Scientist: The target is diamine N-acetyltransferase from Eubacteriales: MITEGDINIRTIEERDLKVIYEFNSQKTRGNYQEFQFESFRKLQLEYEKDGFCSSEFQILNVEKKEDQTIGLLYLSFYRQGIVRIGLVLSSDNCNKGNGTVVLNLIVKYIFENYPIVRIEADTDVENIIAQKVLQKAGFLREGTLRKYRYHHGTYHDSYIYSIIK

The starting minibinder is: MTNEEMEEAAEAFLEKLEEAGEVKDVEEQKDDDGDILAYRFIHNGKVYRLLLDDDGDLEIDNRDGPVKATPENLEEQLEKLAAQ

Predicted starting complex, target first:
Amino acid sequence: MITEGDINIRTIEERDLKVIYEFNSQKTRGNYQEFQFESFRKLQLEYEKDGFCSSEFQILNVEKKEDQTIGLLYLSFYRQGIVRIGLVLSSDNCNKGNGTVVLNLIVKYIFENYPIVRIEADTDVENIIAQKVLQKAGFLREGTLRKYRYHHGTYHDSYIYSIIK
Amino acid sequence: MTNEEMEEAAEAFLEKLEEAGEVKDVEEQKDDDGDILAYRFIHNGKVYRLLLDDDGDLEIDNRDGPVKATPENLEEQLEKLAAQ
């Protein structure tokens, strides 16, 4: 478990699977992310493989106080020296500075504990809040990923951001 | 600038250009608290955003931006981006 103030980041436990399942909703995914149905049973089976904590991929619980889940972090170790991250916060926690705190905490953790020199994130060109959160966390915008994500009936451009050790 | 000052400058600029037929489809983009983050608009068939940052600065943004702006140079900065 890693901590900054009242924010904790930890691995997924079996009790968290219900919360993860509930986070897969149109409201929580919002206007800028893909949403597709996923069964709770499939979520359980995937968890049984590696607890969402493999050498290639992690899902982490973001909580305020013990057991109050406010979001999820996704880490993809898809290339040596590089990790791609995603962050989902519940709607009640999106615009209160929590995103920047979470990003600062996970960036420090990754650079201290993994042989990673580059952390990447992308967000929709329309998602001004997420862009500001990335900028405040020290990420730099590197370009536009054209037609990168399908959601709400069409393909959308993303801005790609990175932070370098 | 304060948030009110930035909004006033942005709205005056966009109203002027909208009346001149240079800008259309002006749309406010707000956060969950109702605070304006940006004005989205069409200029010469392309999408732009006039951003209000937390430090009291204005920026004009598109694929090739952002660029810093002031109330006095907003039109110049828009034309600079449009020329790219």
């Amino acid at each position: 478990m890693i901590t900054e103030g009242d924010i904790n980041i930890r691995t997924i436990e079996e009790r968290d699977l219900k919360v993860i399942y509930e986070f897969n909703s149109q409201k929580t995914r919002g206007n800028y992310q893909e949403f597709q149905f996923e069964s709770f049973r499939k979520l359980q089976l995937e968890y049984e493989k590696d607890g969402f904590c493999s050498s290639e991929f992690q899902i982490l619980n973001v909580e305020k106080k013990e057991d109050q889940t406010i979001g999820l972090l996704y880490l993809s170790f898809y290339r040596q020296g590089i990790v791609r991250i995603g962050l989902v916060l519940s709607s009640d926690n999106c615009n209160k500075g929590n995103g920047t705190v979470v990003l600062n905490l996970i960036v420090k953790y990754i650079f201290e504990n993994y042989p990673i020199v580059r952390i990447e994130a992308d967000t929709d060109v329309e998602n001004i809040i997420a862009q500001k959160v990335l900028q405040k966390a020290g990420f730099l915008r590197e370009g536009t990923l054209r037609k990168y994500r399908y959601h709400h009936g069409t393909y959308h451009d993303s801005y790609i951001y990175s932070i370098i050790k | 600038m304060t948030n009110e000052e930035m909004e006033e400058a942005a709205e005056a600029f966009l109203e002027k250009l909208e009346e001149a037929g240079e800008v259309k489809d002006v749309e406010e983009q707000k956060d969950d608290d109702g605070d304006i983050l940006a004005y989205r608009f069409i200029h010469n068939g392309k999408v732009y955003r006039l951003l209000l940052d937390d430090d009291g600065d204005l920026e004009i943004d598109n694929r090739d931006g952002p660029v810093k702006a002031t109330p006095e140079n907003l039109e110049e900065q828009l034309e600079k981006l449009a020329a790219q």

All structures and binding outcomes here are computed predictions, not measurements.

I'm deciding whether to order the Arg40 to Gln mutant of this binder. Does it bind the target better or worse than the starting design?

Colleague: Worse; predicted binding drops. Arg40, on the binder's second strand, forms a salt bridge with the target's Glu126. Neutral glutamine cannot supply that charge pairing, which may be why the mutant has no reliable placement on the target.

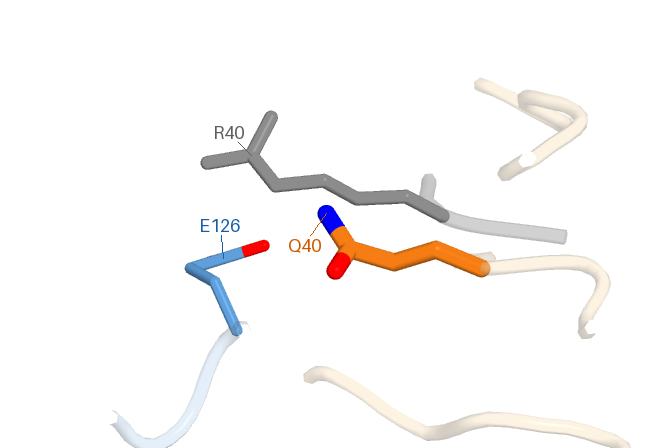
Arg40 to Gln, with the old side chain in gray, the new one in orange and the target's Glu126 in blue. Dashes in these pictures mark polar contacts in a single prediction; the description keeps to bonds found in a majority of the models.

Scientist: Judge Asp61 to Ser: does binding drop?

Colleague: Yes, it is predicted to drop sharply. Asp61, on the fourth strand, pairs with the target's Arg141. Serine is shorter and uncharged, so losing that salt bridge is the likely cost, though the mutant's own contacts are uncertain.

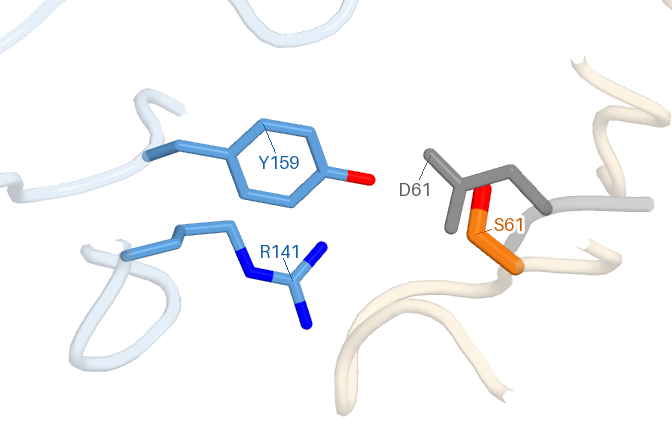
Asp61 to Ser, with the target's Arg141 and Tyr159.

Scientist: How does Gln29 to Thr fare?

Colleague: About equally in the predictions, so Gln29 stays. On the first strand, it hydrogen bonds to the target's Glu126, whereas threonine only grazes the target's Ile128. The binder's Arg63 also ceases to sit near the target's Arg146, so reduced repulsion might offset the lost bond.

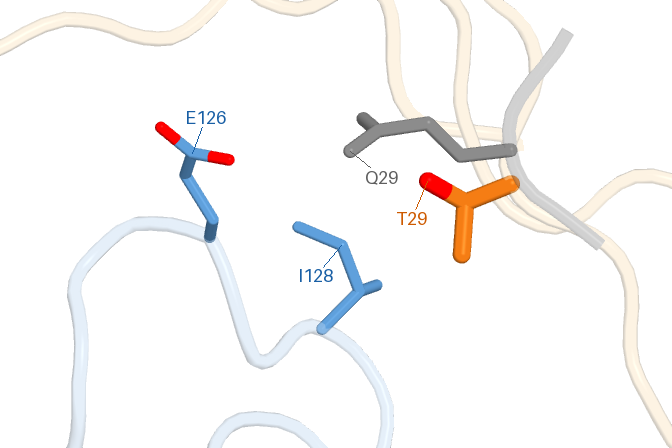
Gln29 to Thr, with the target's Glu126 and Ile128.

Scientist: I'm considering ordering Leu37 to Phe. Does it bind better or worse?

Colleague: Far worse, by prediction. Leu37, on the second strand, rests against the target's helical residues Ile128 and Ile129. Phenylalanine is hydrophobic too, but no dependable bound arrangement emerges. Its larger, rigid ring may not fit there.

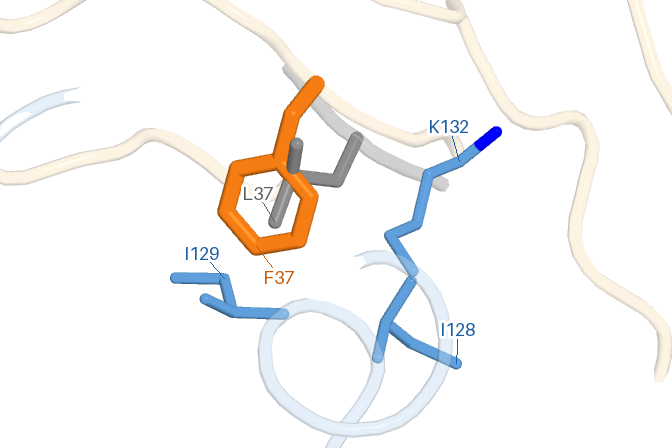
Leu37 to Phe, with the target's Ile128, Ile129 and Lys132.

Scientist: Does binding drop with Arg63 to Ala?

Colleague: No, modelled binding climbs. Arg63 sits in a binder loop near the target's Arg146, putting like charges together. Alanine probably relieves that repulsion, while lightly brushing the target's Arg141, Thr144 and Tyr159. This mutant becomes the working design.

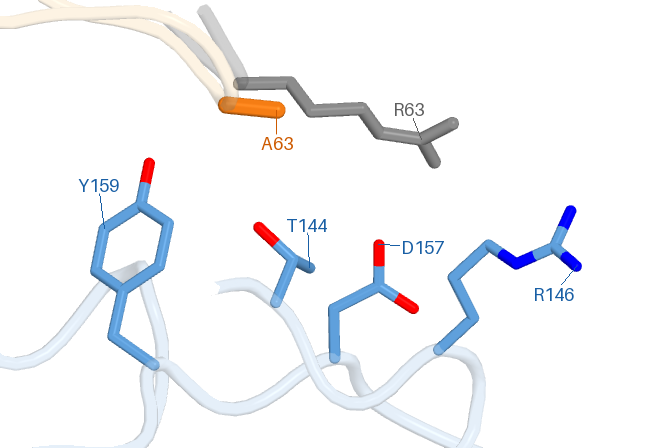
Arg63 to Ala, with the target's Thr144, Arg146, Asp157 and Tyr159.

Scientist: How does Asn62 to Asp fare against that working design?

Colleague: It is predicted to fare far worse. Asn62, in the same loop, has backbone hydrogen bonds with the target's Arg141 and Tyr159, and the mutant cannot be placed with confidence. Aspartate could in principle keep backbone bonds, so the contacts alone don't explain the loss.

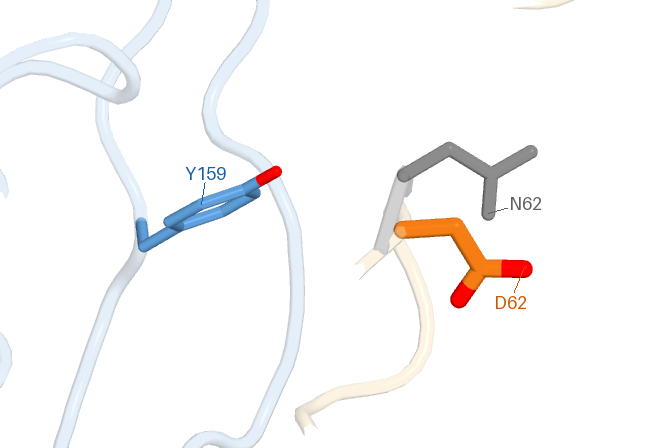
Asn62 to Asp, with the target's Tyr159.

Scientist: Would Arg49 to Glu bind better or worse?

Colleague: Much worse; computed binding falls steeply. Arg49, on the third strand, lies against the target's Val125 and Glu126, hydrogen bonding to the former's backbone and forming a salt bridge with the latter. The mutant's position is unresolved, but glutamate would plausibly repel Glu126.

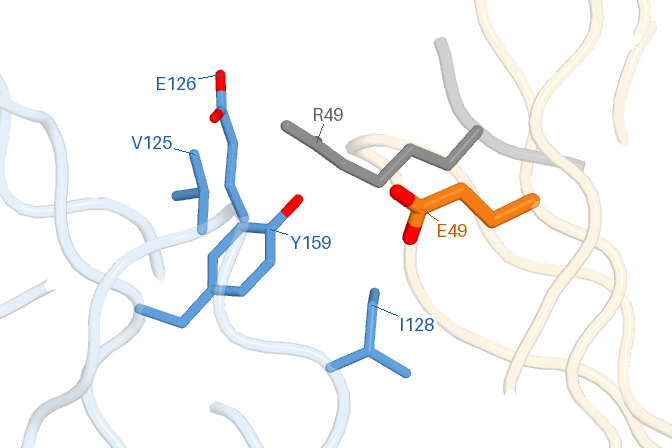
Arg49 to Glu, with the target's Val125, Glu126, Ile128 and Tyr159.

Scientist: Judge Asp54 to Tyr: does binding fall?

Colleague: Yes, predicted binding falls. This loop residue trades a salt bridge with the target's Lys136 for packing against it. The binder's Asp53 takes over the bridge and its Arg49 reaches the target's Ile128, but its Gly65 loses a backbone hydrogen bond to the target's Arg141. The gains apparently don't cover the losses.

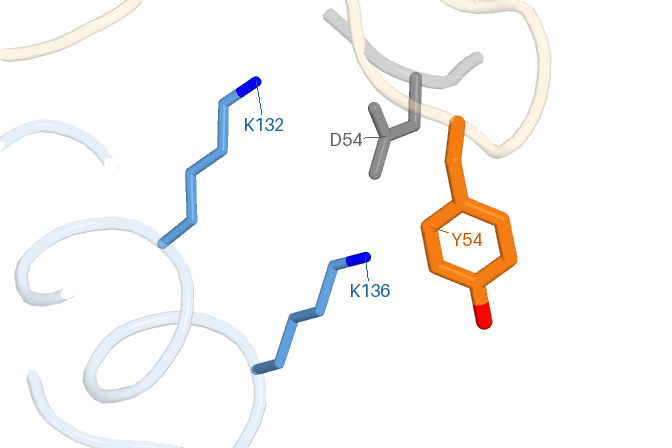
Asp54 to Tyr, with the target's Lys132 and Lys136.

Scientist: How does Arg40 to Gly fare?

Colleague: Far worse in the predictions, with no trustworthy bound structure. Glycine has no side chain to pair with the target's Glu126, and its flexibility may also loosen the binder's strand.

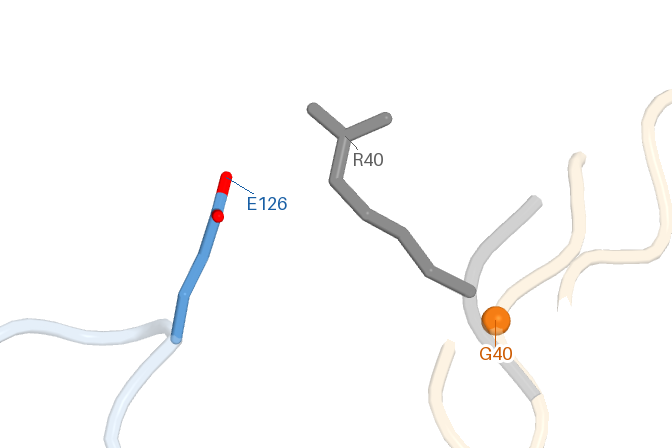
Arg40 to Gly, with the target's Glu126.

Scientist: With Ala63 now in place, is Arg40 to Gln better or worse?

Colleague: Worse; expected binding drops on this background too. How the mutant docks remains unclear, and relieving repulsion elsewhere doesn't seem to make the salt bridge to the target's Glu126 dispensable.

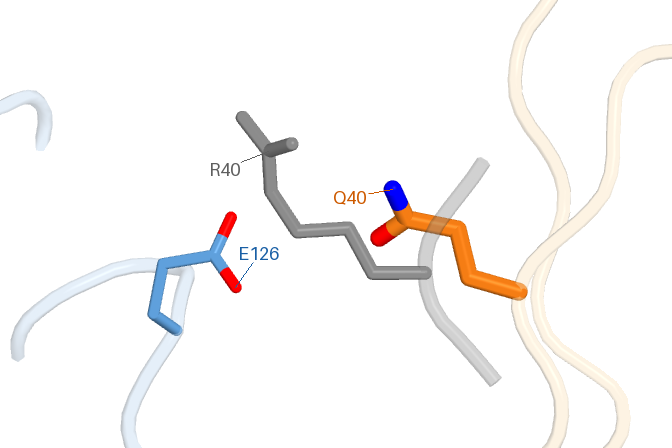
Arg40 to Gln, with the target's Glu126.

Scientist: Does Ala38 to Gly lower binding?

Colleague: Yes, modelled binding drops. Ala38, on the second strand, just reaches the target's Ile128, while glycine makes no lasting contact. The binder's Gln29 gains packing against Ile128, but its Arg49 loses the hydrogen bond to the target's Val125. The methyl group may help both to cover Ile128 and to steady the strand.

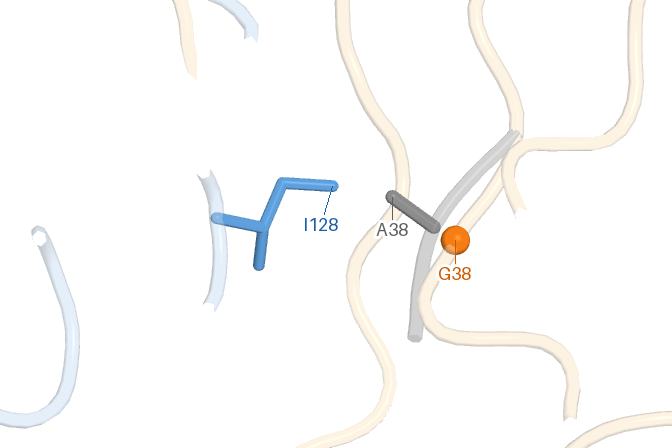
Ala38 to Gly, with the target's Ile128.

Scientist: Could you describe how Arg49 to His fares?

Colleague: It is predicted to fare far better, and becomes the working design. Histidine gives up arginine's contacts with the target's Val125 and the salt bridge to Glu126, but hydrogen bonds to Glu126 and nestles against both it and Ile128. The binder's Leu37 and Ala38 also gain packing against the target's Lys132 and Ile128, respectively. A compact polar ring may let the surfaces fit more closely, without the repulsion glutamate would bring.

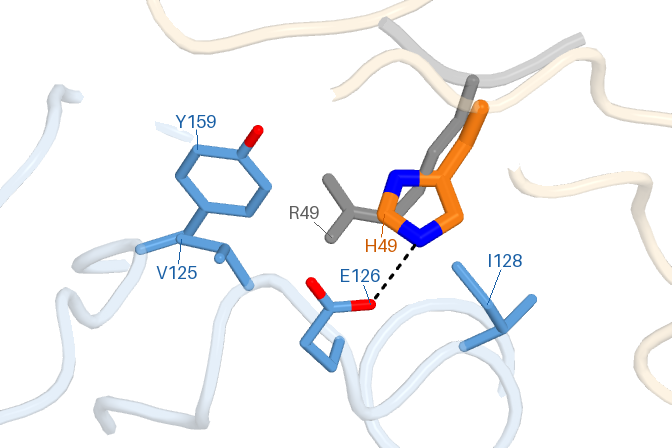
Arg49 to His, with the target's Val125, Glu126, Ile128 and Tyr159.

Scientist: If I order Arg40 to Lys on that design, should I expect better or worse binding?

Colleague: Worse; predicted binding drops. Lysine keeps both the packing and the salt bridge with the target's Glu126, so the contacts don't account for it. Arginine's broad, flat charged group may simply meet the carboxylate with better geometry.

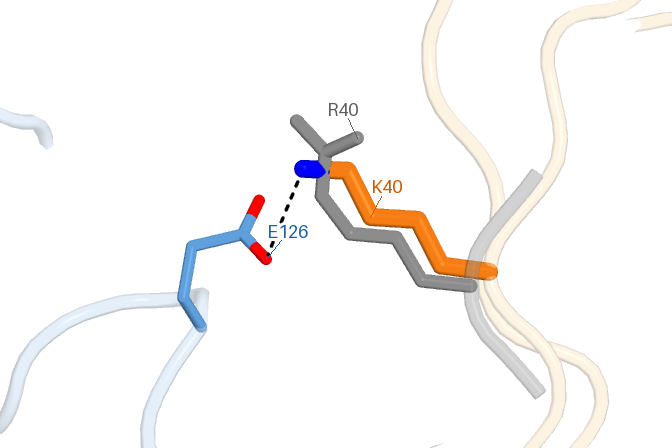
Arg40 to Lys, with the target's Glu126.

Scientist: Judge Asp61 to Thr: does binding drop?

Colleague: Yes, computed binding drops greatly. The salt bridge to the target's Arg141 becomes a hydrogen bond. The binder's Ala63 gains a backbone hydrogen bond to the target's Thr144, while its Gly65 loses the one to Arg141. Together with the serine mutant, this suggests that the negative charge matters and a hydroxyl cannot replace it.

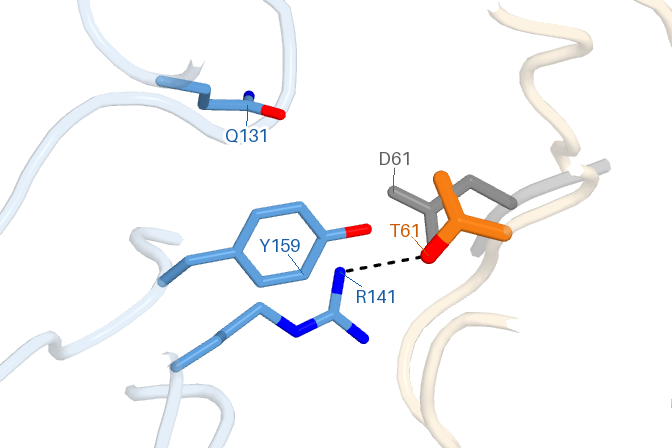
Asp61 to Thr, with the target's Gln131, Arg141 and Tyr159.

Scientist: How does Leu52 to Ile compare with the working design?

Colleague: About equally, as modelled, so Leu52 stays. This third-strand position keeps its backbone hydrogen bond to the target's Lys132, which probably depends little on the side chain. The binder's Leu37 and Leu51 lose packing against the target's Lys132 and Ile128, respectively, and its Gln29 shifts from the backbone to the side chain of the target's Glu126, with little net effect.

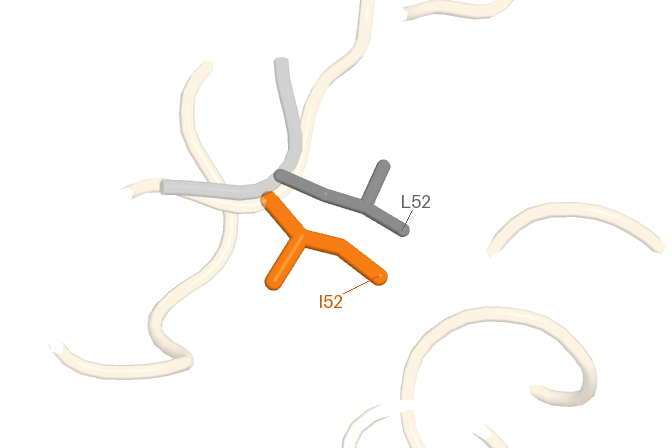
Leu52 to Ile, with no target residue near enough to be drawn.

Scientist: Is Asp32 to Phe better or worse?

Colleague: Neither; predicted binding is about the same, and the replacement isn't kept. Asp32, in a binder loop, leans on the target's Asn95, whereas phenylalanine meets the target's Cys94 and Ile129. The exchange appears roughly even, despite the new hydrophobic contact.

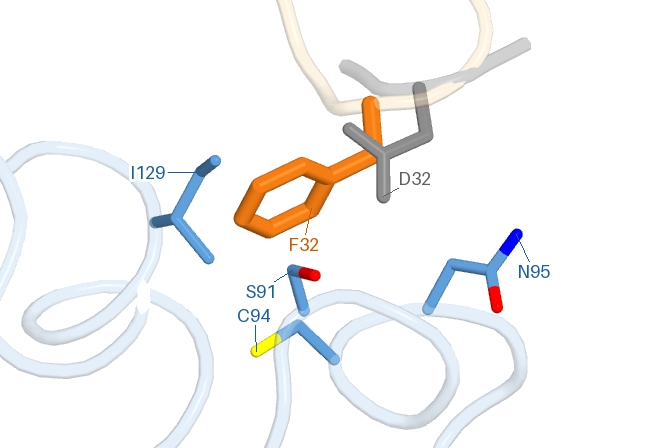
Asp32 to Phe, with the target's Ser91, Cys94, Asn95 and Ile129.

Scientist: Which design is best overall?

Colleague: The one carrying Arg63 to Ala and Arg49 to His. It is predicted to bind far better than the start, with a confidently modelled interface. Its sequence is: MTNEEMEEAAEAFLEKLEEAGEVKDVEEQKDDDGDILAYRFIHNGKVYHLLLDDDGDLEIDNADGPVKATPENLEEQLEKLAAQ

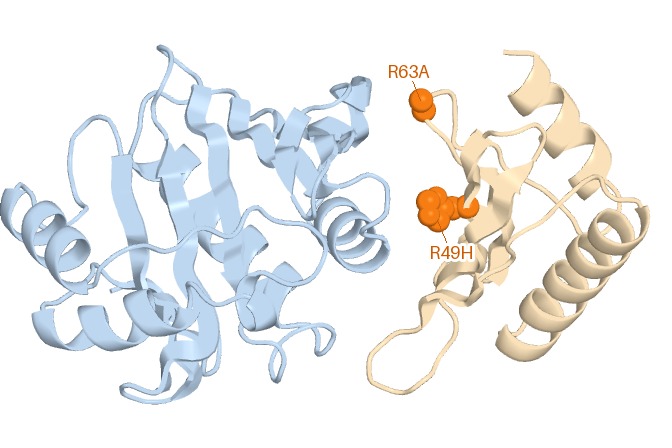
The whole final complex, with the target in pale blue, the binder in pale orange and the side chains changed from the start as orange spheres.

Scientist: What does this target want from a binder?

Colleague: The predictions favor snug hydrophobic packing flanked by matched polar groups. The binder's Leu37, Ala38 and Leu51 cover the target's helix around Ile128. The target's Glu126 is best served by arginine at binder position 40 and a compact, hydrogen-bonding histidine at 49. Aspartates at binder positions 54 and 61 pair with the target's Lys136 and Arg141. In the binder's loop, Asn62 and Gly65 supply backbone hydrogen bonds, and position 63 suits a small, neutral side chain.

The predictions disfavor like charges facing the target's Glu126 or Arg146. On the binder, they also argue against glycine at 38 or 40, phenylalanine at 37 and removing the charge at 54 or 61. Even conservative replacements deserve caution, since both Arg40 to Lys and Asn62 to Asp weaken predicted binding.